# Designing a minibinder for integration host factor subunit alpha

The target is integration host factor subunit alpha from Bacillota, a member of a family of bacterial DNA-bending proteins. Its site spans helices, strands and nearby loops, mixing hydrophobic and charged side chains.

Target sequence: MASTNEVVYKKDLVVELAEKENLTKVEAERRIDVVFDMVTEKLEAGKDVKLANFFNFFNRKRGEKKAKNPQTGEDMIIHATKTVVAKMTKPLKDRIQGKK

Starting binder, 67 residues: PPPSERERVFNALMIAMMAAGRLFRLGEEKPGLSDDELEAYLKRYAEEIAEELGVSVEGYEFELEDD

Here is the predicted structure of the unmutated complex.
Amino acid sequence: MASTNEVVYKKDLVVELAEKENLTKVEAERRIDVVFDMVTEKLEAGKDVKLANFFNFFNRKRGEKKAKNPQTGEDMIIHATKTVVAKMTKPLKDRIQGKK
Amino acid sequence: PPPSERERVFNALMIAMMAAGRLFRLGEEKPGLSDDELEAYLKRYAEEIAEELGVSVEGYEFELEDD
Repeated sequence: MASTNEVVYKKDLVVELAEKENLTKVEAERRIDVVFDMVTEKLEAGKDVKLANFFNFFNRKRGEKKAKNPQTGEDMIIHATKTVVAKMTKPLKDRIQGKK
Repeated sequence: PPPSERERVFNALMIAMMAAGRLFRLGEEKPGLSDDELEAYLKRYAEEIAEELGVSVEGYEFELEDD
């Protein structure tokens, strides 16, 4: 089967960065990892990360709740959970729709 | 085992990039996509990509930003 270009993996970005910046793949991967680590650290700290012309990333957290078990009536605690919300920016949307 | 927060963030970034790539190709094939159509395709592609990556879609939401 012929490979498609529909999927861009991390390794593909590493190769492209290495070519554009005259780096080894190891050096390029390290630099990409630093960026991903910074985004992760900000989201873990409860901060939003806005990447202009791409997506804005938000960390949504449902707080711990006391509730009743609907089957038994017993008190229970619903543990806090996190959701990563990715919102496509308007400039990216416009490009996809052909608006520039 | 459930993914770490680092893995969850990495997957969200990868899914966003891969979905955007599919949406660019879709926009070339179907000029004049509405916002509602684009959002529906974004969500569908994100689910398909998550399955291809072997990650659960639980814990991720993909949307268009409002104006």

All structures and binding outcomes here are computed, and none has been measured. Each mutant carries swaps in the binder and is compared with the incumbent, the best design so far.

## 1. G21N

Does G21N strengthen the binder's hold on the target?

Prediction: No, binding stays roughly where it was. In the binder's first helix, glycine makes no consistent contact, and asparagine only grazes target E6. The incumbent stays.

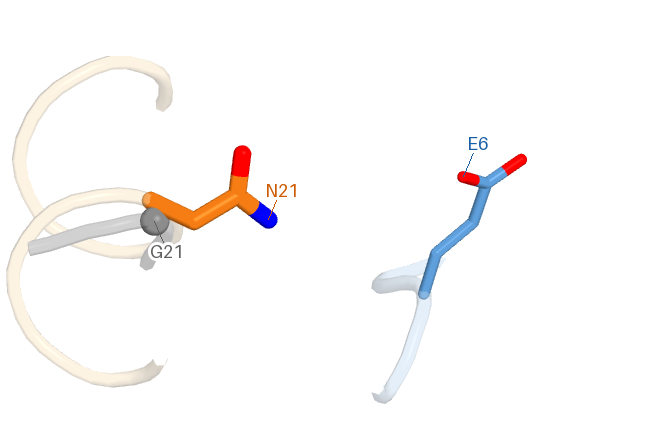
G21N beside target E6, with the old side chain gray, the new one orange and target residues blue. Each close-up shows one of several predicted models, with close polar atoms joined by dashes; the description keeps to bonds found in a majority of the models.

## 2. E52H

Does E52H tend to improve or spoil binding?

Prediction: It seems to do neither. In the second helix, glutamate brushes target V7, whereas histidine brushes target Y9, which binder L53 stops packing against. The swap is dropped.

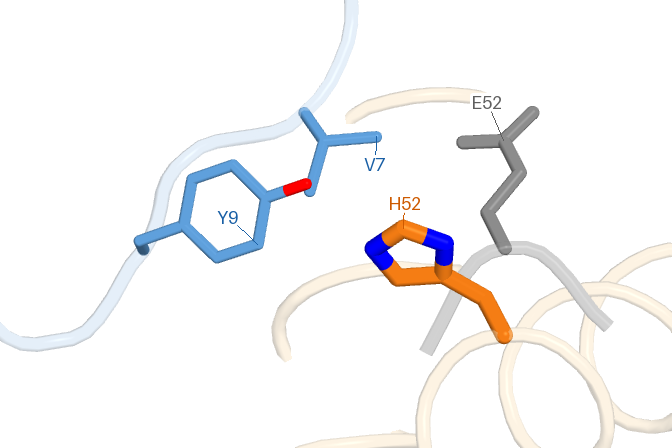
E52H with target V7 and Y9.

## 3. R8N

Would R8N hurt how this binder sticks?

Prediction: No, it should help, actually. This first-helix arginine hydrogen-bonds to the backbone of target K82, while asparagine merely skims K82 and V84. Elsewhere, binder Y60 and F62 gain packing on target V84 and F55, and binder E63 forms a salt bridge with target R60, though binder E61 leaves target V85. The shorter side chain may let the binder's strand settle better. This mutant becomes the incumbent.

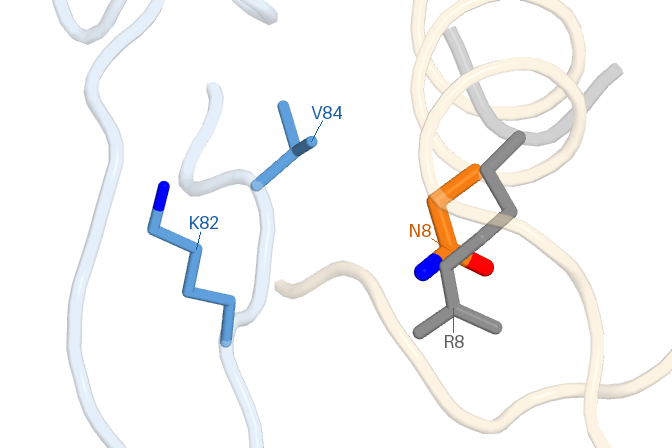
R8N with target K82 and V84.

## 4. M14Q and L33Q

Is the M14Q, L33Q mutant a downgrade from the incumbent?

Prediction: Yes, a downgrade. In the first helix, M14 packs against target K10 and F36, but glutamine keeps only K10. Loop position 33 holds target Q97 through its backbone either way. A polar side chain may suit the aromatic F36 poorly, though neither swap is tested alone. Both are dropped.

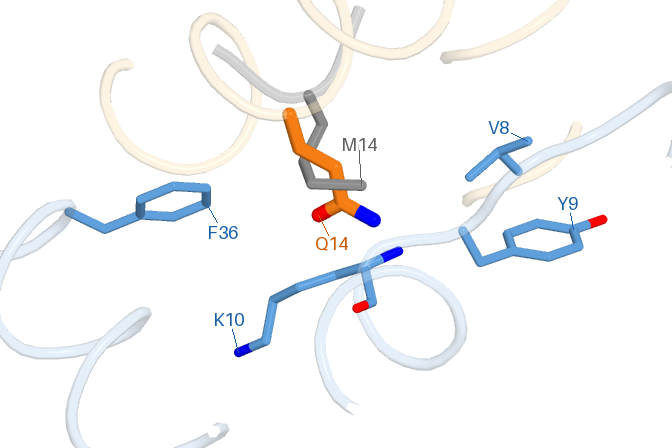
M14Q with target V8, Y9, K10 and F36.

## 5. R25K

Does R25K weaken or strengthen the binder's grip?

Prediction: Neither, the grip is essentially unchanged. Late in the first helix, arginine grazes target E6 and lysine forms a salt bridge with it. Water may compete for this pairing, leaving little benefit. The incumbent stays.

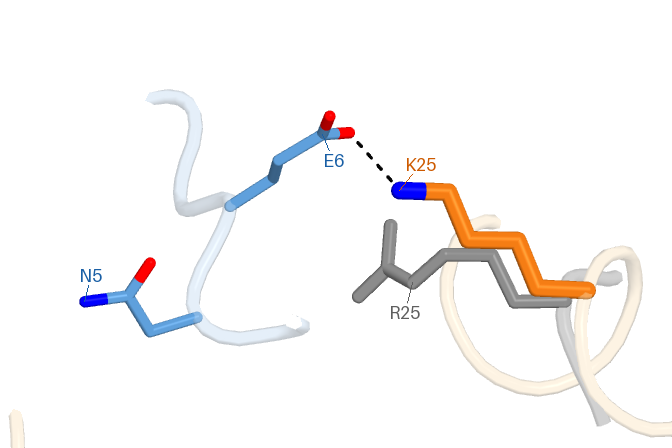
R25K with target N5 and E6.

## 6. V57T

Is V57T a poorer binder than the incumbent?

Prediction: No, an equivalent one. Neither side chain at this loop position keeps contact with the target. Binder A12 and M18 lose packing on target V84 and V7 without evident cost. The swap is set aside.

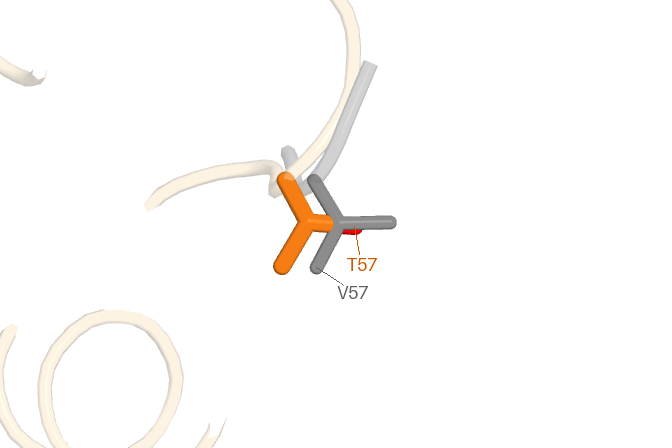
V57T, with no target residue close enough to be drawn.

## 7. R6K, L13I, L38M and E61R

Do R6K, L13I, L38M and E61R together strengthen the hold?

Prediction: No, binding gets weaker. The helical swaps at 6, 13 and 38 preserve their contacts. On the binder's strand, E61 forms salt bridges with target R60 and R62. Arginine loses both, although it keeps the backbone pairing and packs on target V85. Reversing the charge is a plausible cause, but it is not isolated. None is kept.

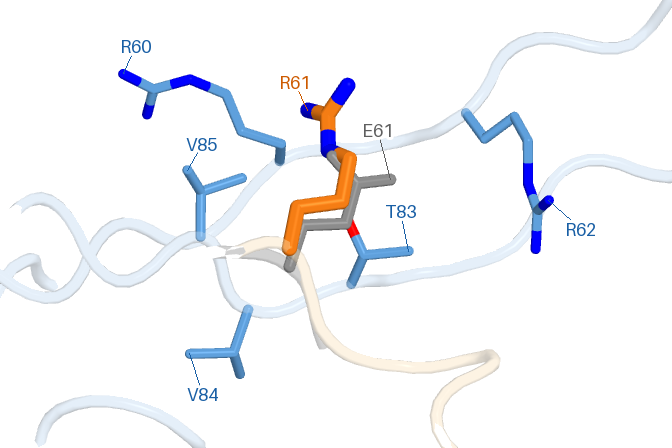
E61R with target R60, R62, T83, V84 and V85.

## 8. A12G and L64M

Do A12G and L64M tend to improve or spoil binding?

Prediction: They spoil it badly. In the first helix, A12 rests on target V84, a contact that glycine gives up. On the strand, methionine retains leucine's packing on target M88 and adds K93. Binder V9 and A16 also lose target L43 and F54. Glycine may loosen the helix, but the blame cannot be divided. Both swaps are dropped.

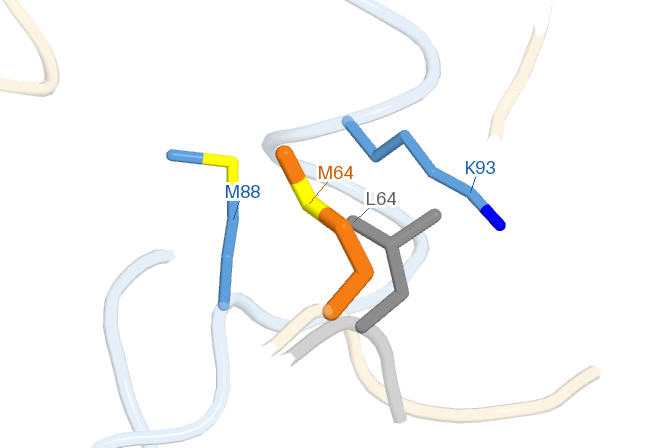
L64M with target M88 and K93.

## 9. V9I and F10Y

Would V9I with F10Y hurt binding?

Prediction: No, likely no real effect. In the first helix, isoleucine extends valine's packing on target T40 and L43 to E44 and V84. Tyrosine stays on target F36 and adds a hydrogen bond to K10. Binder A12 and M17 lose target V84 and F54, perhaps offsetting the gains. The incumbent stays.

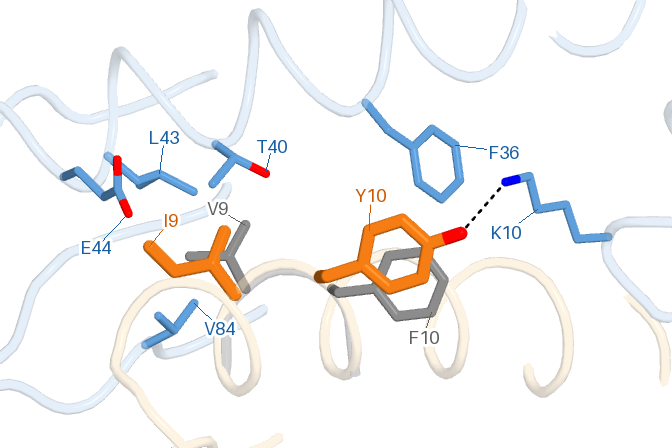
V9I and F10Y with target K10, F36, T40, L43, E44 and V84.

## 10. F10Y

Should F10Y alone be considered a downgrade?

Prediction: No, essentially a lateral move. Either ring packs on target F36. Tyrosine also leans on target K10, this time without a hydrogen bond. The swap is not kept.

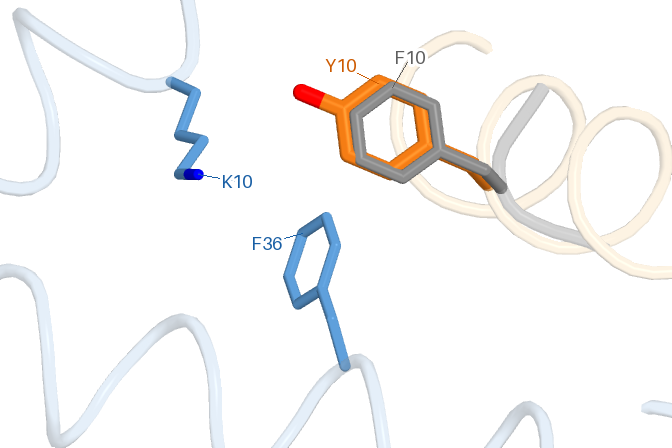
F10Y with target K10 and F36.

## 11. F10Y and R25K

Do F10Y and R25K weaken or strengthen the grip?

Prediction: Neither, it hardly changes. The ring remains on target F36, while lysine, like arginine, only skims the target, here at N5 and E6. Its earlier salt bridge does not recur, suggesting a fragile pairing. The incumbent stays.

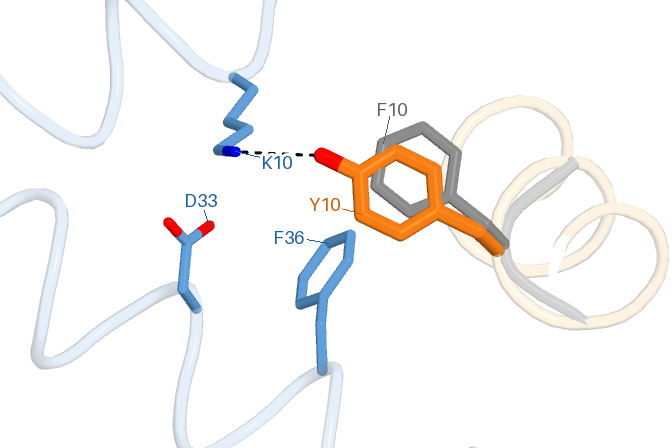
F10Y with target K10, D33 and F36.

## 12. R6F, V9I, D35N and L64V

Is the R6F, V9I, D35N, L64V mutant a poorer binder than the incumbent?

Prediction: Yes, a poorer binder. Phenylalanine keeps R6's packing on target T40 but loses its salt bridge to D37. In the second helix, D35N removes the salt bridge to target K93. V9I keeps the same partners, and L64V adds packing on K93. The lost charge pairs may explain the decline, though neither loss is tested separately. All are dropped.

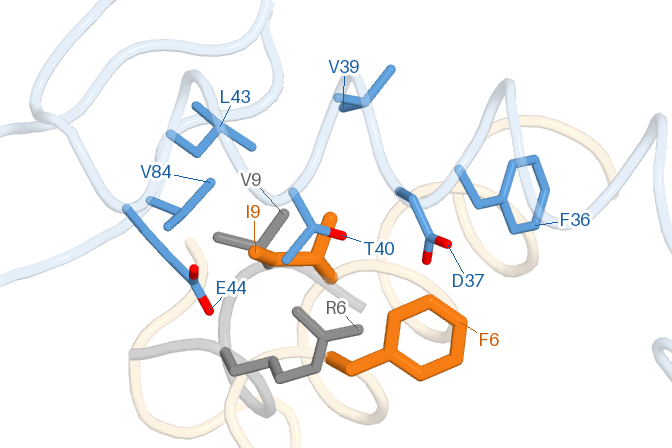
V9I and R6F with target F36, D37, V39, T40, L43, E44 and V84.

## 13. R6H, F10Y, A12F and A16T

Do R6H, F10Y, A12F and A16T strengthen the hold?

Prediction: Yes, they strengthen it greatly. All lie in the first helix. Histidine trades arginine's salt bridge for hydrogen bonds to target D37 and E44. Tyrosine stays on target F36 and hydrogen-bonds to K10 and D33. F12 covers target A86 as well as V84, and threonine shifts position 16 from target F54 and F55 to F55 and F57.

The helix seems to match both the polar and the hydrophobic surface better. No single swap can claim the gain, and F10Y alone is predicted to be neutral. This mutant becomes the incumbent.

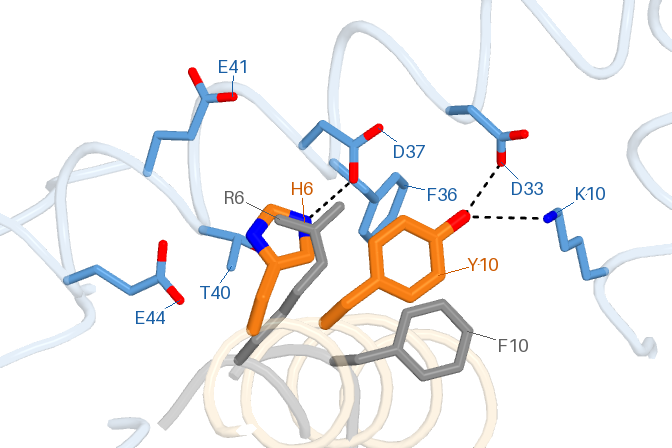
R6H and F10Y with target K10, D33, F36, D37, T40, E41 and E44.

## 14. L13I

Does L13I tend to improve or spoil binding?

Prediction: It seems to do neither. Isoleucine keeps leucine's contacts with target F36, V39, L43 and F57, losing only T40. This hydrophobic patch apparently accepts either shape. Leucine stays.

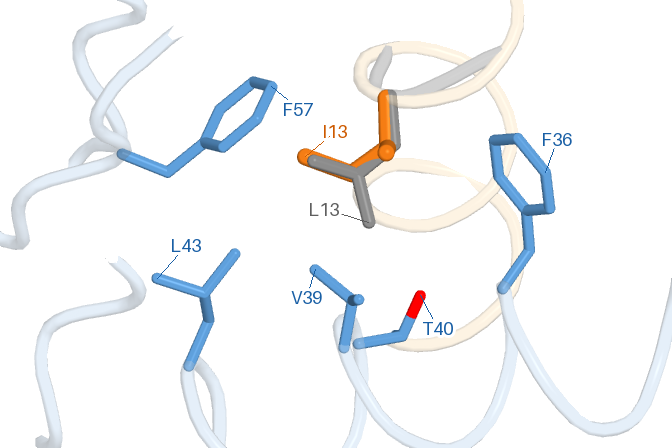
L13I with target F36, V39, T40, L43 and F57.

## 15. V9I and F24Y

Would V9I with F24Y hurt binding?

Prediction: No, it should help. Isoleucine adds target E44 and V84 to valine's T40 and L43. Farther along the helix, F24 packs on target R95, and tyrosine adds a hydrogen bond to it and packing on I96. Fuller packing may be the reason, but the swaps arrive together, and V9I brings no predicted gain in earlier combinations. This mutant becomes the incumbent.

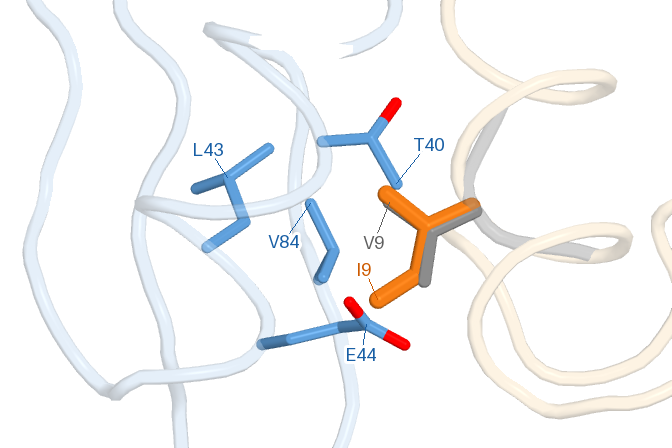
V9I with target T40, L43, E44 and V84.

## 16. Y24R

Is Y24R a downgrade from the incumbent?

Prediction: No, essentially a lateral move. Arginine loses tyrosine's hydrogen bond and packing with target R95 and brings a like charge near it, yet packs on target L92 and I96. That hydrogen bond therefore seems dispensable. Tyrosine stays.

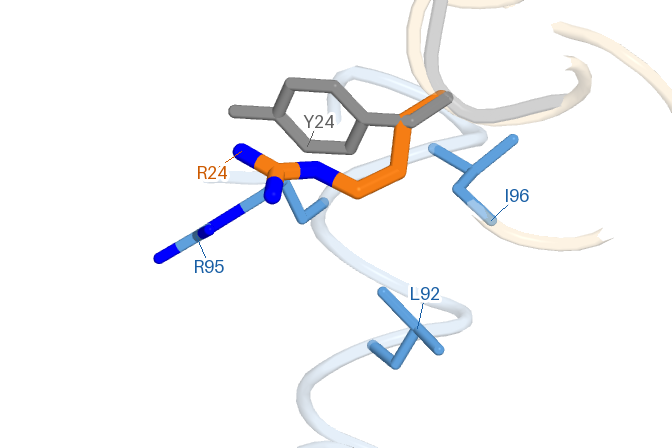
Y24R with target L92, R95 and I96.

## What this target wants

The best design is mutant 15, carrying R6H, R8N, V9I, F10Y, A12F, A16T and F24Y. It is predicted to bind far better than the start, with a confidently modelled interface.

Final binder: PPPSEHENIYNFLMITMMAAGRLYRLGEEKPGLSDDELEAYLKRYAEEIAEELGVSVEGYEFELEDD

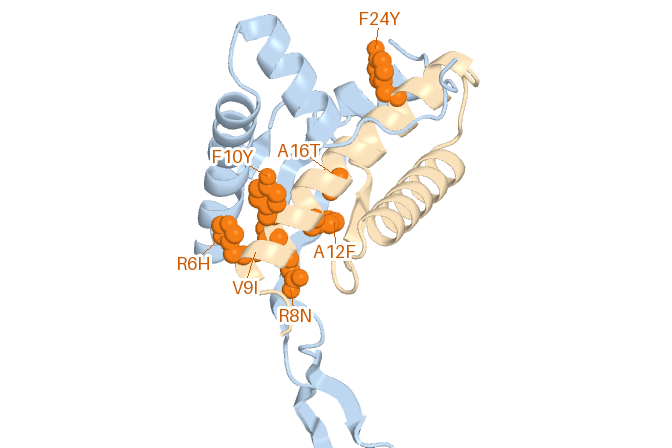
The final complex, with the target pale blue, the binder pale orange and side chains that differ from the start as orange spheres.

The predictions favor a first helix with a full hydrophobic face. Binder I9, L13 and M17 cover the patch around target F36 and L43, binder F12 lies on target V84 and A86, and binder T16 meets target F55 and F57. Along the polar border, they favor hydrogen-bonding rings, with binder H6 at target D37 and E44, and binder Y10 at target K10 and D33. Position 8 does better with asparagine than arginine, while position 24 accepts tyrosine or arginine beside target I96.

The favored designs also pair the backbone of binder residues 61 to 65 with target V84, A86 and M88, and keep binder E61, E63 and D35 opposite target R62, R60 and K93.

The predictions disfavor combinations that remove or reverse those acidic charges, or that place phenylalanine at binder position 6, glycine at 12 or glutamine at 14, although none of these is tested alone. The swaps tried at binder positions 21, 25, 52 and 57 make little predicted difference.